The target was an archaeal ArsR family transcriptional regulator.

Target sequence: MLYISEMDNRIHMPSNEEGRLIEACRCLDLGLPKKEEWLELDDERCSSISADFKALSDPIRIRIIDMLDHGPLYVCLIQHLLDDISNSKLSYHLDILKKADLVEGKREGHFILYSLSKKGKVLFNELRSIHDRE

Starting binder sequence: PPINSKLFLSQMAVWVSAQGEKGQGREEIRELLEYLEEYLEEEGEEAEPEIVEATRRLIERIKRVLA

Here is the predicted structure of the unmutated complex.
């Protein structure tokens, strides 16, 4: 795409697809996009969103969330439903989910009741709708 | 303080039955039995009749599993 007549030197480097997009915007008289218009999230927000998905990147943790989407469960029942997963393995997974604020634990004497947090319910519902489109 | 709700009792009943079928978890089941018996002794007169009755039924189920 030829650059129309009023170019300056700052846009004569179309060495990649980004450069061609910038030149196309000028050819259409749309003005130049700014870097800030393409980079909404700062590094901290990118890291936060990444951490949420890392917490979900395990089939066992997805199954825990799916079970808790049906209501709160005591830890011993969660363990049973996960084919008697060891206490240490279950604690590891629950801690990851809790640190990401996807689940909440409530201590009741010697028993612990887990429930899906509001954030966990929203995130899981979105993911499930993508996979359950039919 | 001890907590003894419909949610707790129903889930413990499911769990006890599952452990009994597998022939496992007897120590944990005994700990649950002690908890339930202590609950009835300490809170039984003040607890809702429905909760007291469900607790007694769960205790009887546990005793059959442990027998």
């Amino acid at each position: 795409m030829l650059y129309i007549s009023e170019m300056d030197n700052r846009i004569h480097m179309p060495s990649n697809e980004e450069g061609r997009l910038i030149e196309a915007c000028r050819c259409l008289d749309l003005g130049l996009p700014k870097k800030e218009e393409w980079l909404e999230l700062d590094d901290e927000r990118c890291s936060s969103i990444s951490a949420d998905f890392k917490a979900l990147s395990d089939p066992i943790r997805i199954r825990i969330i799916d079970m808790l989407d049906h209501g709160p469960l005591y830890v011993c029942l969660i363990q049973h439903l996960l084919d008697d997963i060891s206490n240490s393995k279950l604690s590891y997974h629950l801690d990851i989910l809790k640190k990401a604020d996807l689940v909440e634990g409530k201590r009741e004497g010697h028993f612990i009741l887990y429930s899906l947090s509001k954030k966990g319910k929203v995130l899981f519902n979105e993911l499930r709708s993508i996979h359950d489109r039919e | 303080p001890p907590i003894n709700s419909k949610l707790f009792l129903s889930q413990m009943a499911v769990w006890v039955s599952a452990q009994g079928e597998k022939g496992q978890g007897r120590e944990e089941i005994r700990e649950l039995l002690e908890y339930l018996e202590e609950y009835l002794e300490e809170e039984g007169e003040e607890a809702e009749p429905e909760i007291v009755e469900a607790t007694r039924r769960l205790i009887e189920r546990i005793k059959r599993v442990l027998a």

All structures and binding effects described here were predicted from computer models of the interface, and none was measured.

## Step 1

In the binder, p.Met12Val/p.Val14Tyr/p.Gln24Arg produced far weaker predicted binding than the parent sequence (the best design so far), which was kept. Met12 had rested against target Tyr74, Cys76 and Phe111, Val14 had grazed target Leu77, and Gln24 had hydrogen-bonded to target Asp84. The variant could not be placed reliably, perhaps because valine is too short to span methionine's patch.

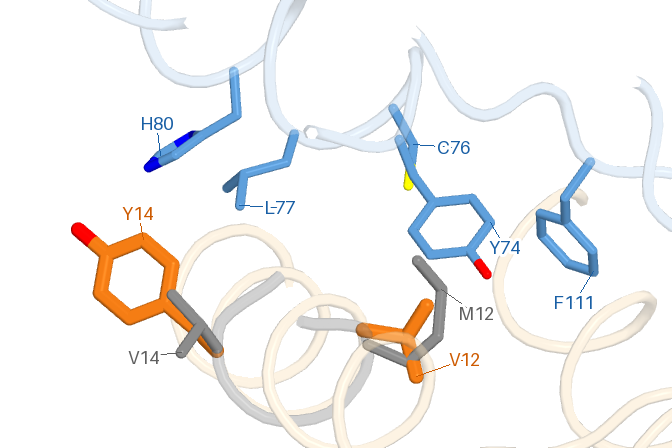
Close-up of p.Met12Val/p.Val14Tyr near target Tyr74, Cys76, Leu77 and Phe111, with old side chains gray, new ones orange and target residues blue. Throughout, dashed lines are the polar contacts of just the one model drawn; the text follows the consensus of the predictions, so the two can differ.

## Step 2

Modelled with the target, p.Gln11Leu/p.Val14Met/p.Lys22Tyr seemed a much weaker binder, with no dependable position. Gln11 had hydrogen-bonded to the backbone of target Pro72 and Tyr74 while lying against target Leu73, Tyr74 and Leu77. Lys22 had made a hydrogen bond to target His80 and a salt bridge to target Asp84. Leucine lacks glutamine's amide and tyrosine lacks lysine's charge, so either loss could have mattered.

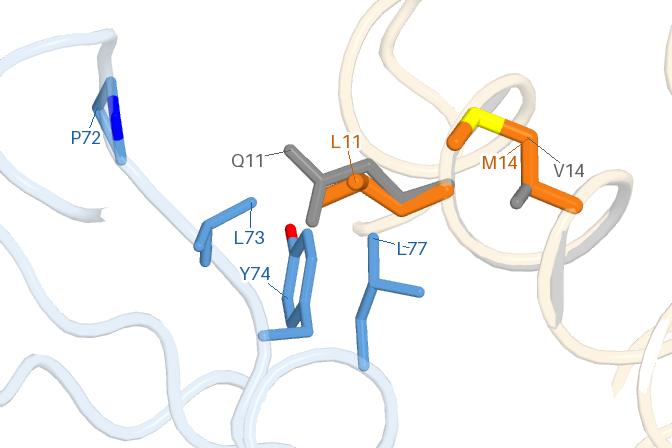
Mutations p.Gln11Leu/p.Val14Met, overlaid on the parent's pose, by target Pro72, Tyr74 and Leu77.

## Step 3

Under p.Leu7Ile/p.Gln11Leu/p.Gln19Leu, predicted affinity fell sharply. Leu7 had leaned on target Leu113, while Gln19 had only brushed target His80 and Asp84. No credible complex emerged, and the shared mutation with step 2 cast suspicion on losing Gln11's hydrogen bonds.

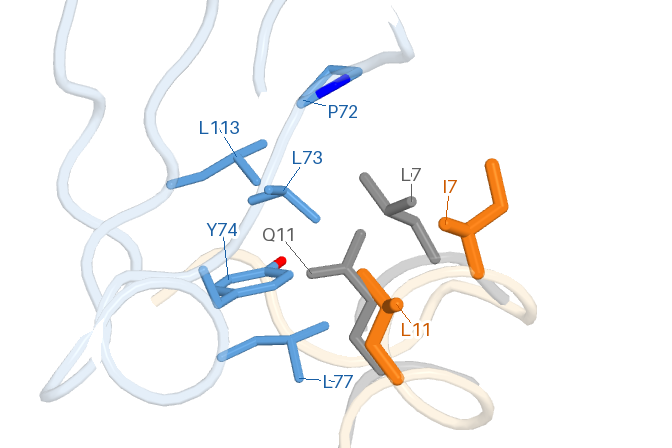
Mutations p.Leu7Ile/p.Gln11Leu, overlaid on the parent's pose, by target Pro72, Tyr74 and Leu113.

## Step 4

Against the target, p.Phe8Gln/p.Gln24Ile/p.Tyr35Ile was predicted to perform far worse than the parent sequence. Phe8, on the first helix, had contacted target Tyr74 and Phe111, and Tyr35, on the second, had also met target Phe111. Removing both rings, along with Gln24's hydrogen bond, plausibly explained why the binding geometry became uncertain.

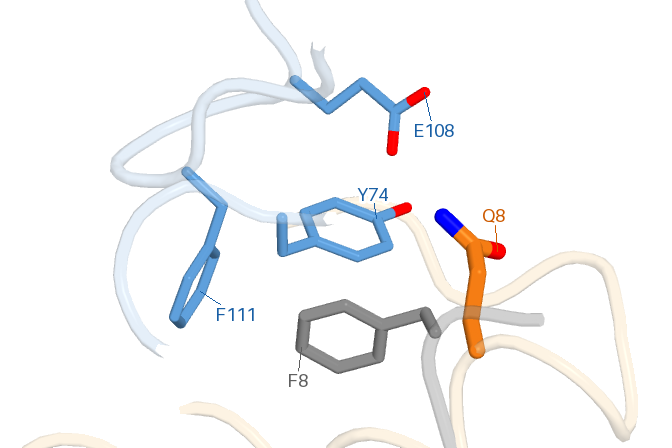
Mutation p.Phe8Gln, overlaid on the parent's pose, by target Tyr74 and Phe111.

## Step 5

What p.Leu7Ile/p.Gln11Arg/p.Met12Leu produced was much weaker computed binding, without a trustworthy pose. Arginine can donate hydrogen bonds, but it is longer than glutamine and charged, so it may have fitted poorly against the target backbone. The other mutations reshaped side chains that had touched target Leu113, Tyr74, Cys76 and Phe111.

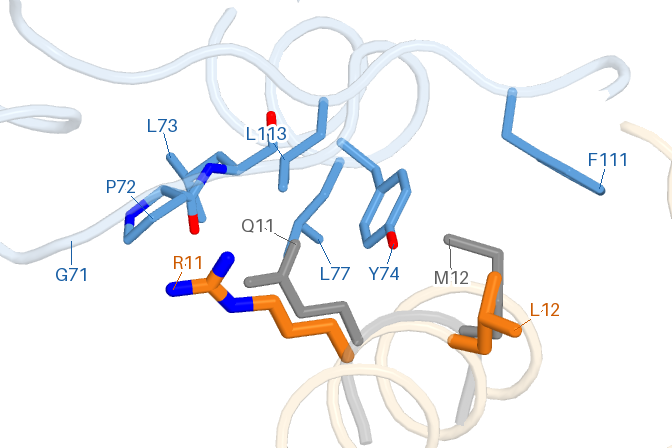
Mutations p.Gln11Arg/p.Met12Leu, overlaid on the parent's pose, by target Pro72, Tyr74 and Phe111.

## Step 6

The modelled p.Gln11Leu/p.Gln24Lys/p.Tyr35Val variant appeared to bind far more weakly. It gave up Gln11's amide and Tyr35's ring beside target Phe111. Lysine could in principle pair with target Asp84, but without a reliable complex its contribution could not be judged.

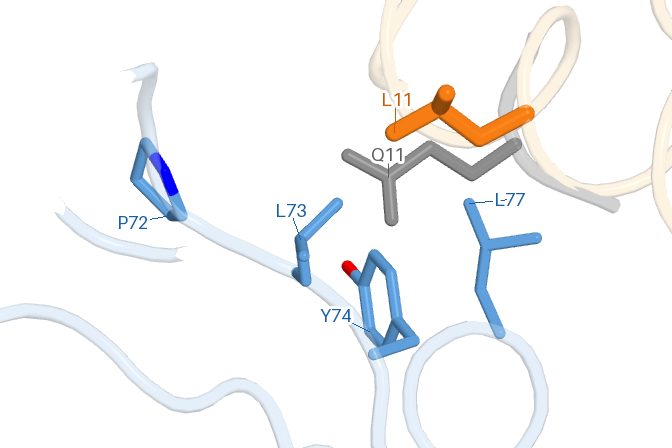
Mutation p.Gln11Leu, overlaid on the parent's pose, by target Pro72, Leu73, Tyr74 and Leu77.

## Step 7

With p.Trp15Phe/p.Ala18Phe/p.Glu43Tyr, expected affinity moved downward. Trp15 had covered target Cys76, Ala18 had sat against target His80, and Glu43 had made no lasting contact. The variant's placement was uncertain; a smaller ring at 15 may have covered less surface, or a bulky one at 18 may have crowded the histidine.

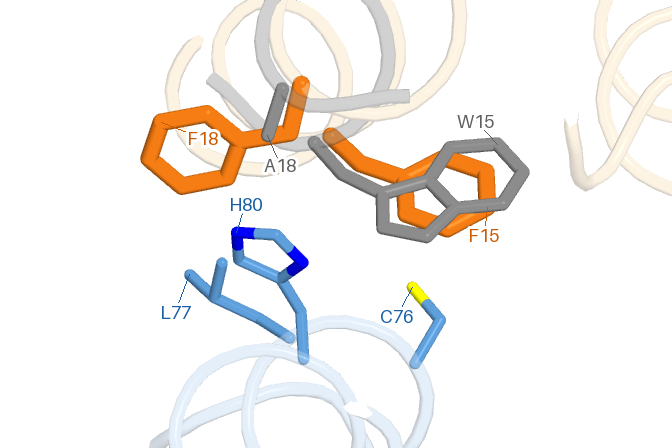
Mutations p.Trp15Phe/p.Ala18Phe near target Cys76, Leu77 and His80.

## Step 8

The p.Val14Thr/p.Gln19Met/p.Tyr39Trp variant outperformed the parent sequence in the predictions and replaced it. Where Gln19 had only skimmed target His80 and Asp84, Met19 settled against the histidine. Thr14 grazed target Leu77 as valine had, and position 39 still had no stable contact. Methionine's flexible, nonpolar chain suits the face of a ring, making it the likeliest contributor, though it was not tested alone.

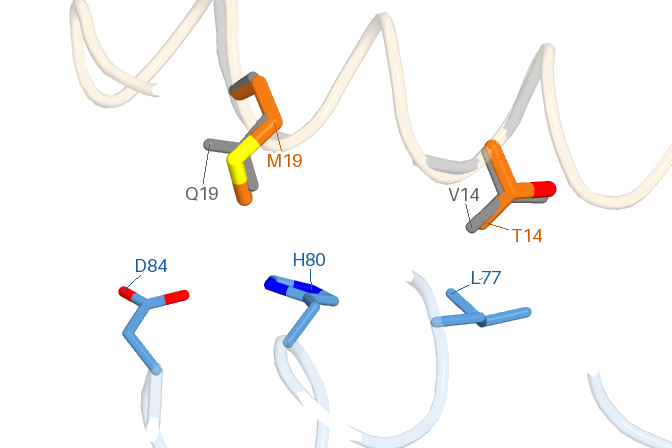
Mutations p.Val14Thr/p.Gln19Met near target Leu77, His80 and Asp84.

## Step 9

The result of p.Gln11Leu/p.Lys22Gln/p.Tyr35Arg was far weaker predicted binding and no convincing pose. Besides removing Gln11's amide, it neutralized the binder's partner for target Asp84 at position 22 and put a charge where Tyr35 had met target Phe111. Any of these could have been costly.

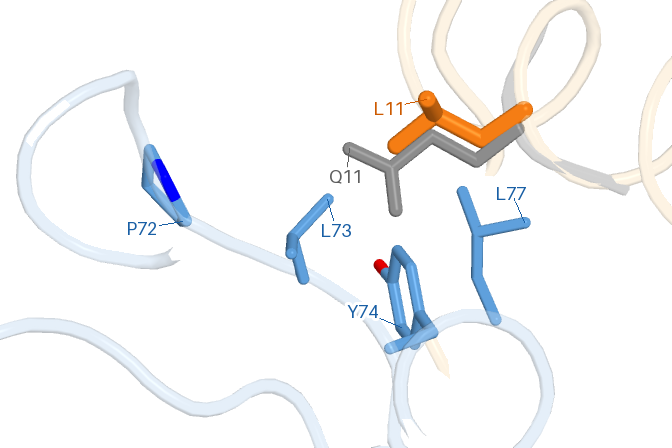
Mutation p.Gln11Leu, overlaid on the parent's pose, by target Pro72, Leu73, Tyr74 and Leu77.

## Step 10

In the modelled complex, p.Ile3His/p.Trp15Ser seemed a far poorer binder and could not be positioned with confidence. Ile3 had held no persistent contact, so the likelier cause was exchanging Trp15's broad ring over target Cys76 for a small polar group. Together with step 7, this suggested a need for bulk there.

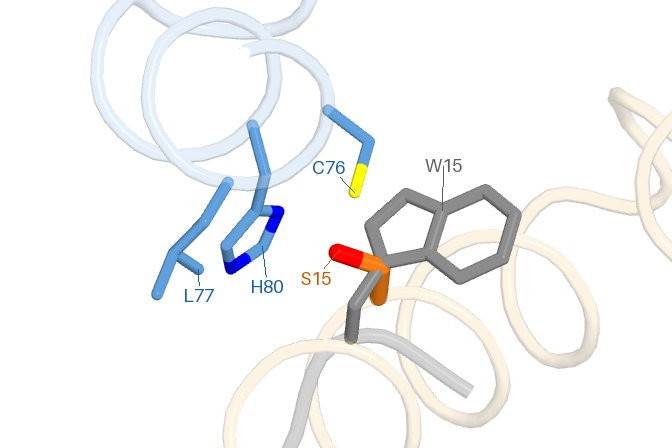
Mutation p.Trp15Ser near target Cys76, Leu77 and His80.

## Step 11

Under p.Ile3His/p.Phe8Val/p.Leu32Val, computed affinity dropped steeply and the pose became unreliable. Phe8 and Leu32 had approached target Phe111 from different helices. Valine is hydrophobic too, but it is shorter and less comfortable in a helix, so nonpolar character alone was apparently insufficient.

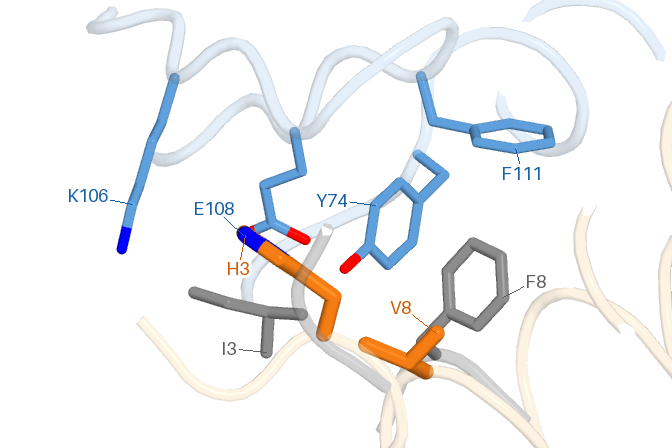
Mutations p.Ile3His/p.Phe8Val, overlaid on the parent's pose, by target Tyr74, Lys106 and Phe111.

## Step 12

Predictions placed p.Leu7Met/p.Phe8Glu/p.Leu32Ile far below the parent sequence, with no well-defined complex. The mutations at 7 and 32 kept nonpolar side chains facing target Leu113 and Phe111. Glutamate at 8 was the more drastic change, since burying a charge against target Tyr74 and Phe111 would likely be costly.

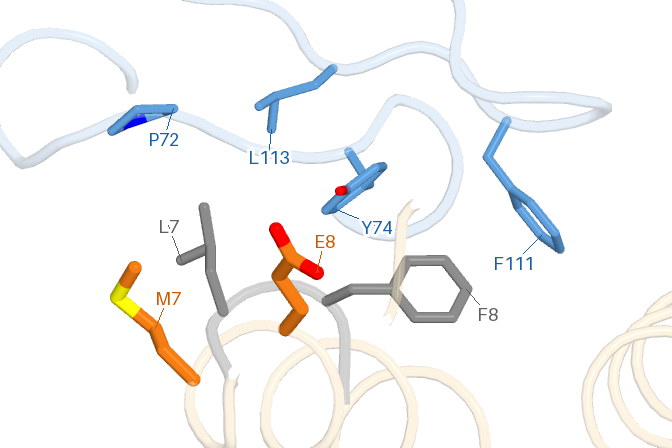
Mutations p.Leu7Met/p.Phe8Glu, overlaid on the parent's pose, by target Tyr74, Phe111 and Leu113.

## Step 13

What p.Ile3Glu/p.Gln24Lys produced was tighter predicted binding, and it became the parent sequence. Ile3 had lacked a steady partner, and Gln24 by now scarcely reached target Asp84. In their place, Glu3 formed a salt bridge with target Lys106, and Lys24 formed one with target Asp84. Matching charges from both loops probably helped, in unknown shares. The same lysine had appeared in step 6, whose loss therefore more likely came from its other mutations.

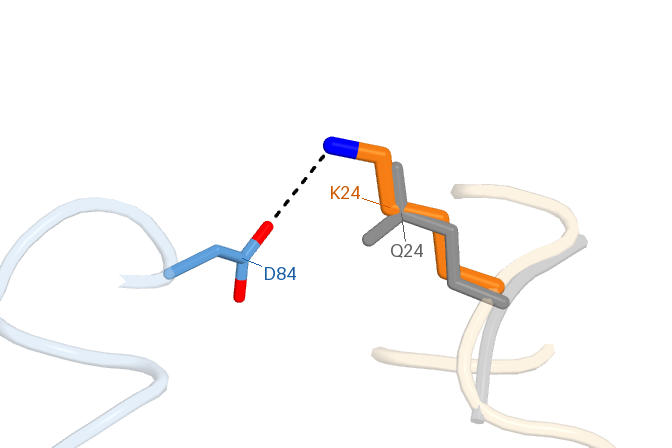
Mutation p.Gln24Lys beside target Asp84.

## Step 14

Once modelled, p.Pro2Lys/p.Leu7Met/p.Leu32Glu looked a much weaker binder, lacking a credible pose. Pro2 had rested on target Glu108, Leu7 on target Leu113 and Leu32 on target Phe111. Lysine might have complemented the target glutamate, but any benefit was perhaps outweighed by placing an acid against the phenylalanine.

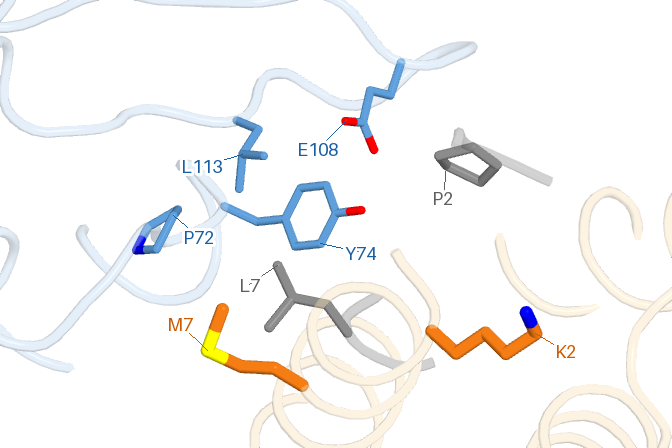
Mutations p.Pro2Lys/p.Leu7Met near target Tyr74, Glu108 and Leu113.

## Step 15

With p.Glu3Ile/p.Lys22Arg, predicted affinity declined. The restored Ile3 touched target Glu108 but could not keep the salt bridge to target Lys106. Arg22 preserved lysine's bonds to target His80 and Asp84. Elsewhere, Pro2 lost its contact with target Glu108, and Lys24 lost its bridge to target Asp84. Both ion pairs gained in step 13 were thus gone, which plausibly explained the decline.

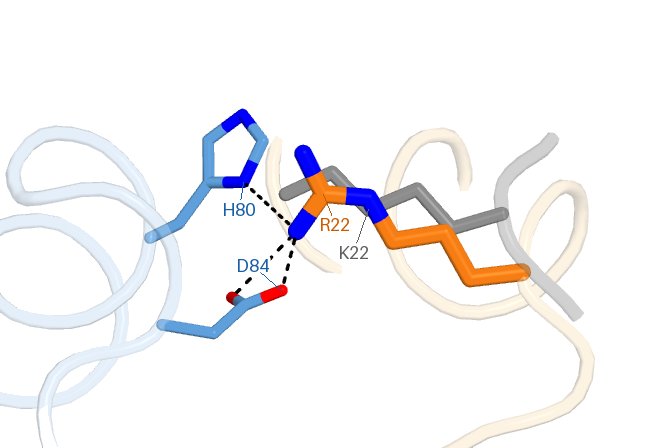
Mutation p.Lys22Arg beside target His80 and Asp84.

## Step 16

Against the target, p.Pro1Met/p.Ala13Ser/p.Arg61Leu was predicted to do better than the parent sequence, and it was carried forward. These positions, at the N-terminus and in the first and third helices, made no sustained target contact before or after. The contacts did not explain the gain.

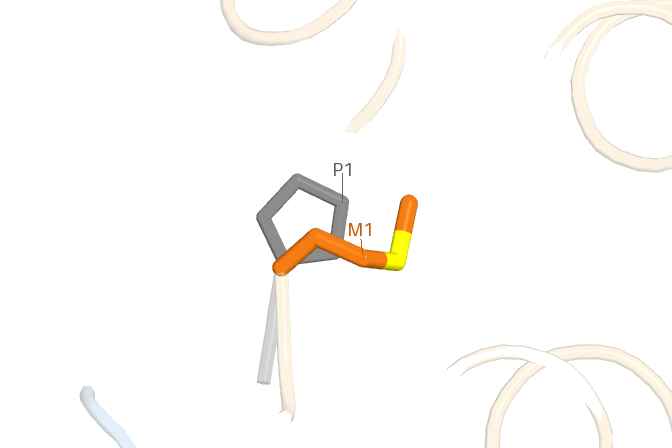
Mutation p.Pro1Met, with no target residue close enough to be drawn.

## Step 17

The p.Gln11Arg/p.Leu32Phe pair produced far weaker modelled binding, and the parent sequence stayed. Both mutations enlarged side chains already in contact, one with the target loop around Pro72 and Tyr74, the other with target Phe111. Crowding or disrupted backbone hydrogen bonds could have explained the absence of a reliable complex.

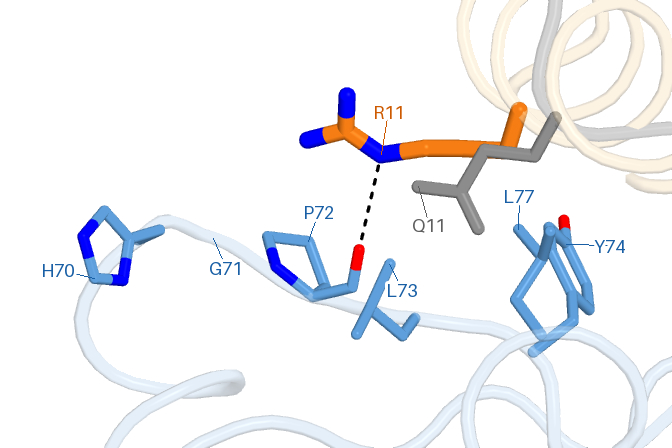
Mutation p.Gln11Arg near target Pro72, Leu73, Tyr74 and Leu77.

## The resulting design

The best design came from step 16 and combined the mutations of steps 8, 13 and 16. It was predicted to bind far better than the starting binder, through a confidently modelled interface.

Final sequence: MPENSKLFLSQMSTWVSAMGEKGKGREEIRELLEYLEEWLEEEGEEAEPEIVEATRRLIELIKRVLA

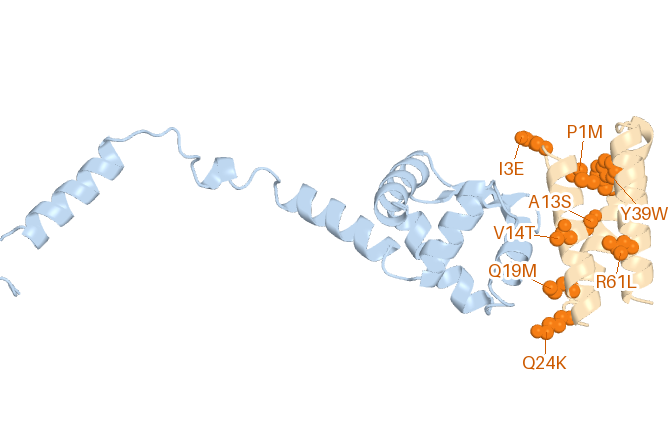
The final complex, with the target pale blue, the binder pale orange and side chains differing from the start as orange spheres.

## What the predictions favored

The predictions favored keeping the binder's central contacts, although no mutation was tested singly. Gln11 offered an amide to the backbone of target Pro72 and Tyr74, and every variant with leucine or arginine there fared far worse. Around it, the preferred side chains were aromatic or nonpolar: Phe8, Leu32 and Tyr35 against target Phe111, Phe8 and Met12 against target Tyr74, Met12 and Trp15 against target Cys76, and Leu7 against target Leu113.

Toward the edges, the models favored a small Ala18 and a flexible Met19 against target His80, with Pro2 against target Glu108. They also favored complementary charges: Glu3 for target Lys106, Lys22 for target His80 and Asp84, and Lys24 for target Asp84.

The changes to avoid, by these predictions, were replacing Gln11, shrinking the aromatic side chains, putting charges against target Phe111 and breaking the outer salt bridges. Gains came from positions with little or no existing contact, while the center was left intact.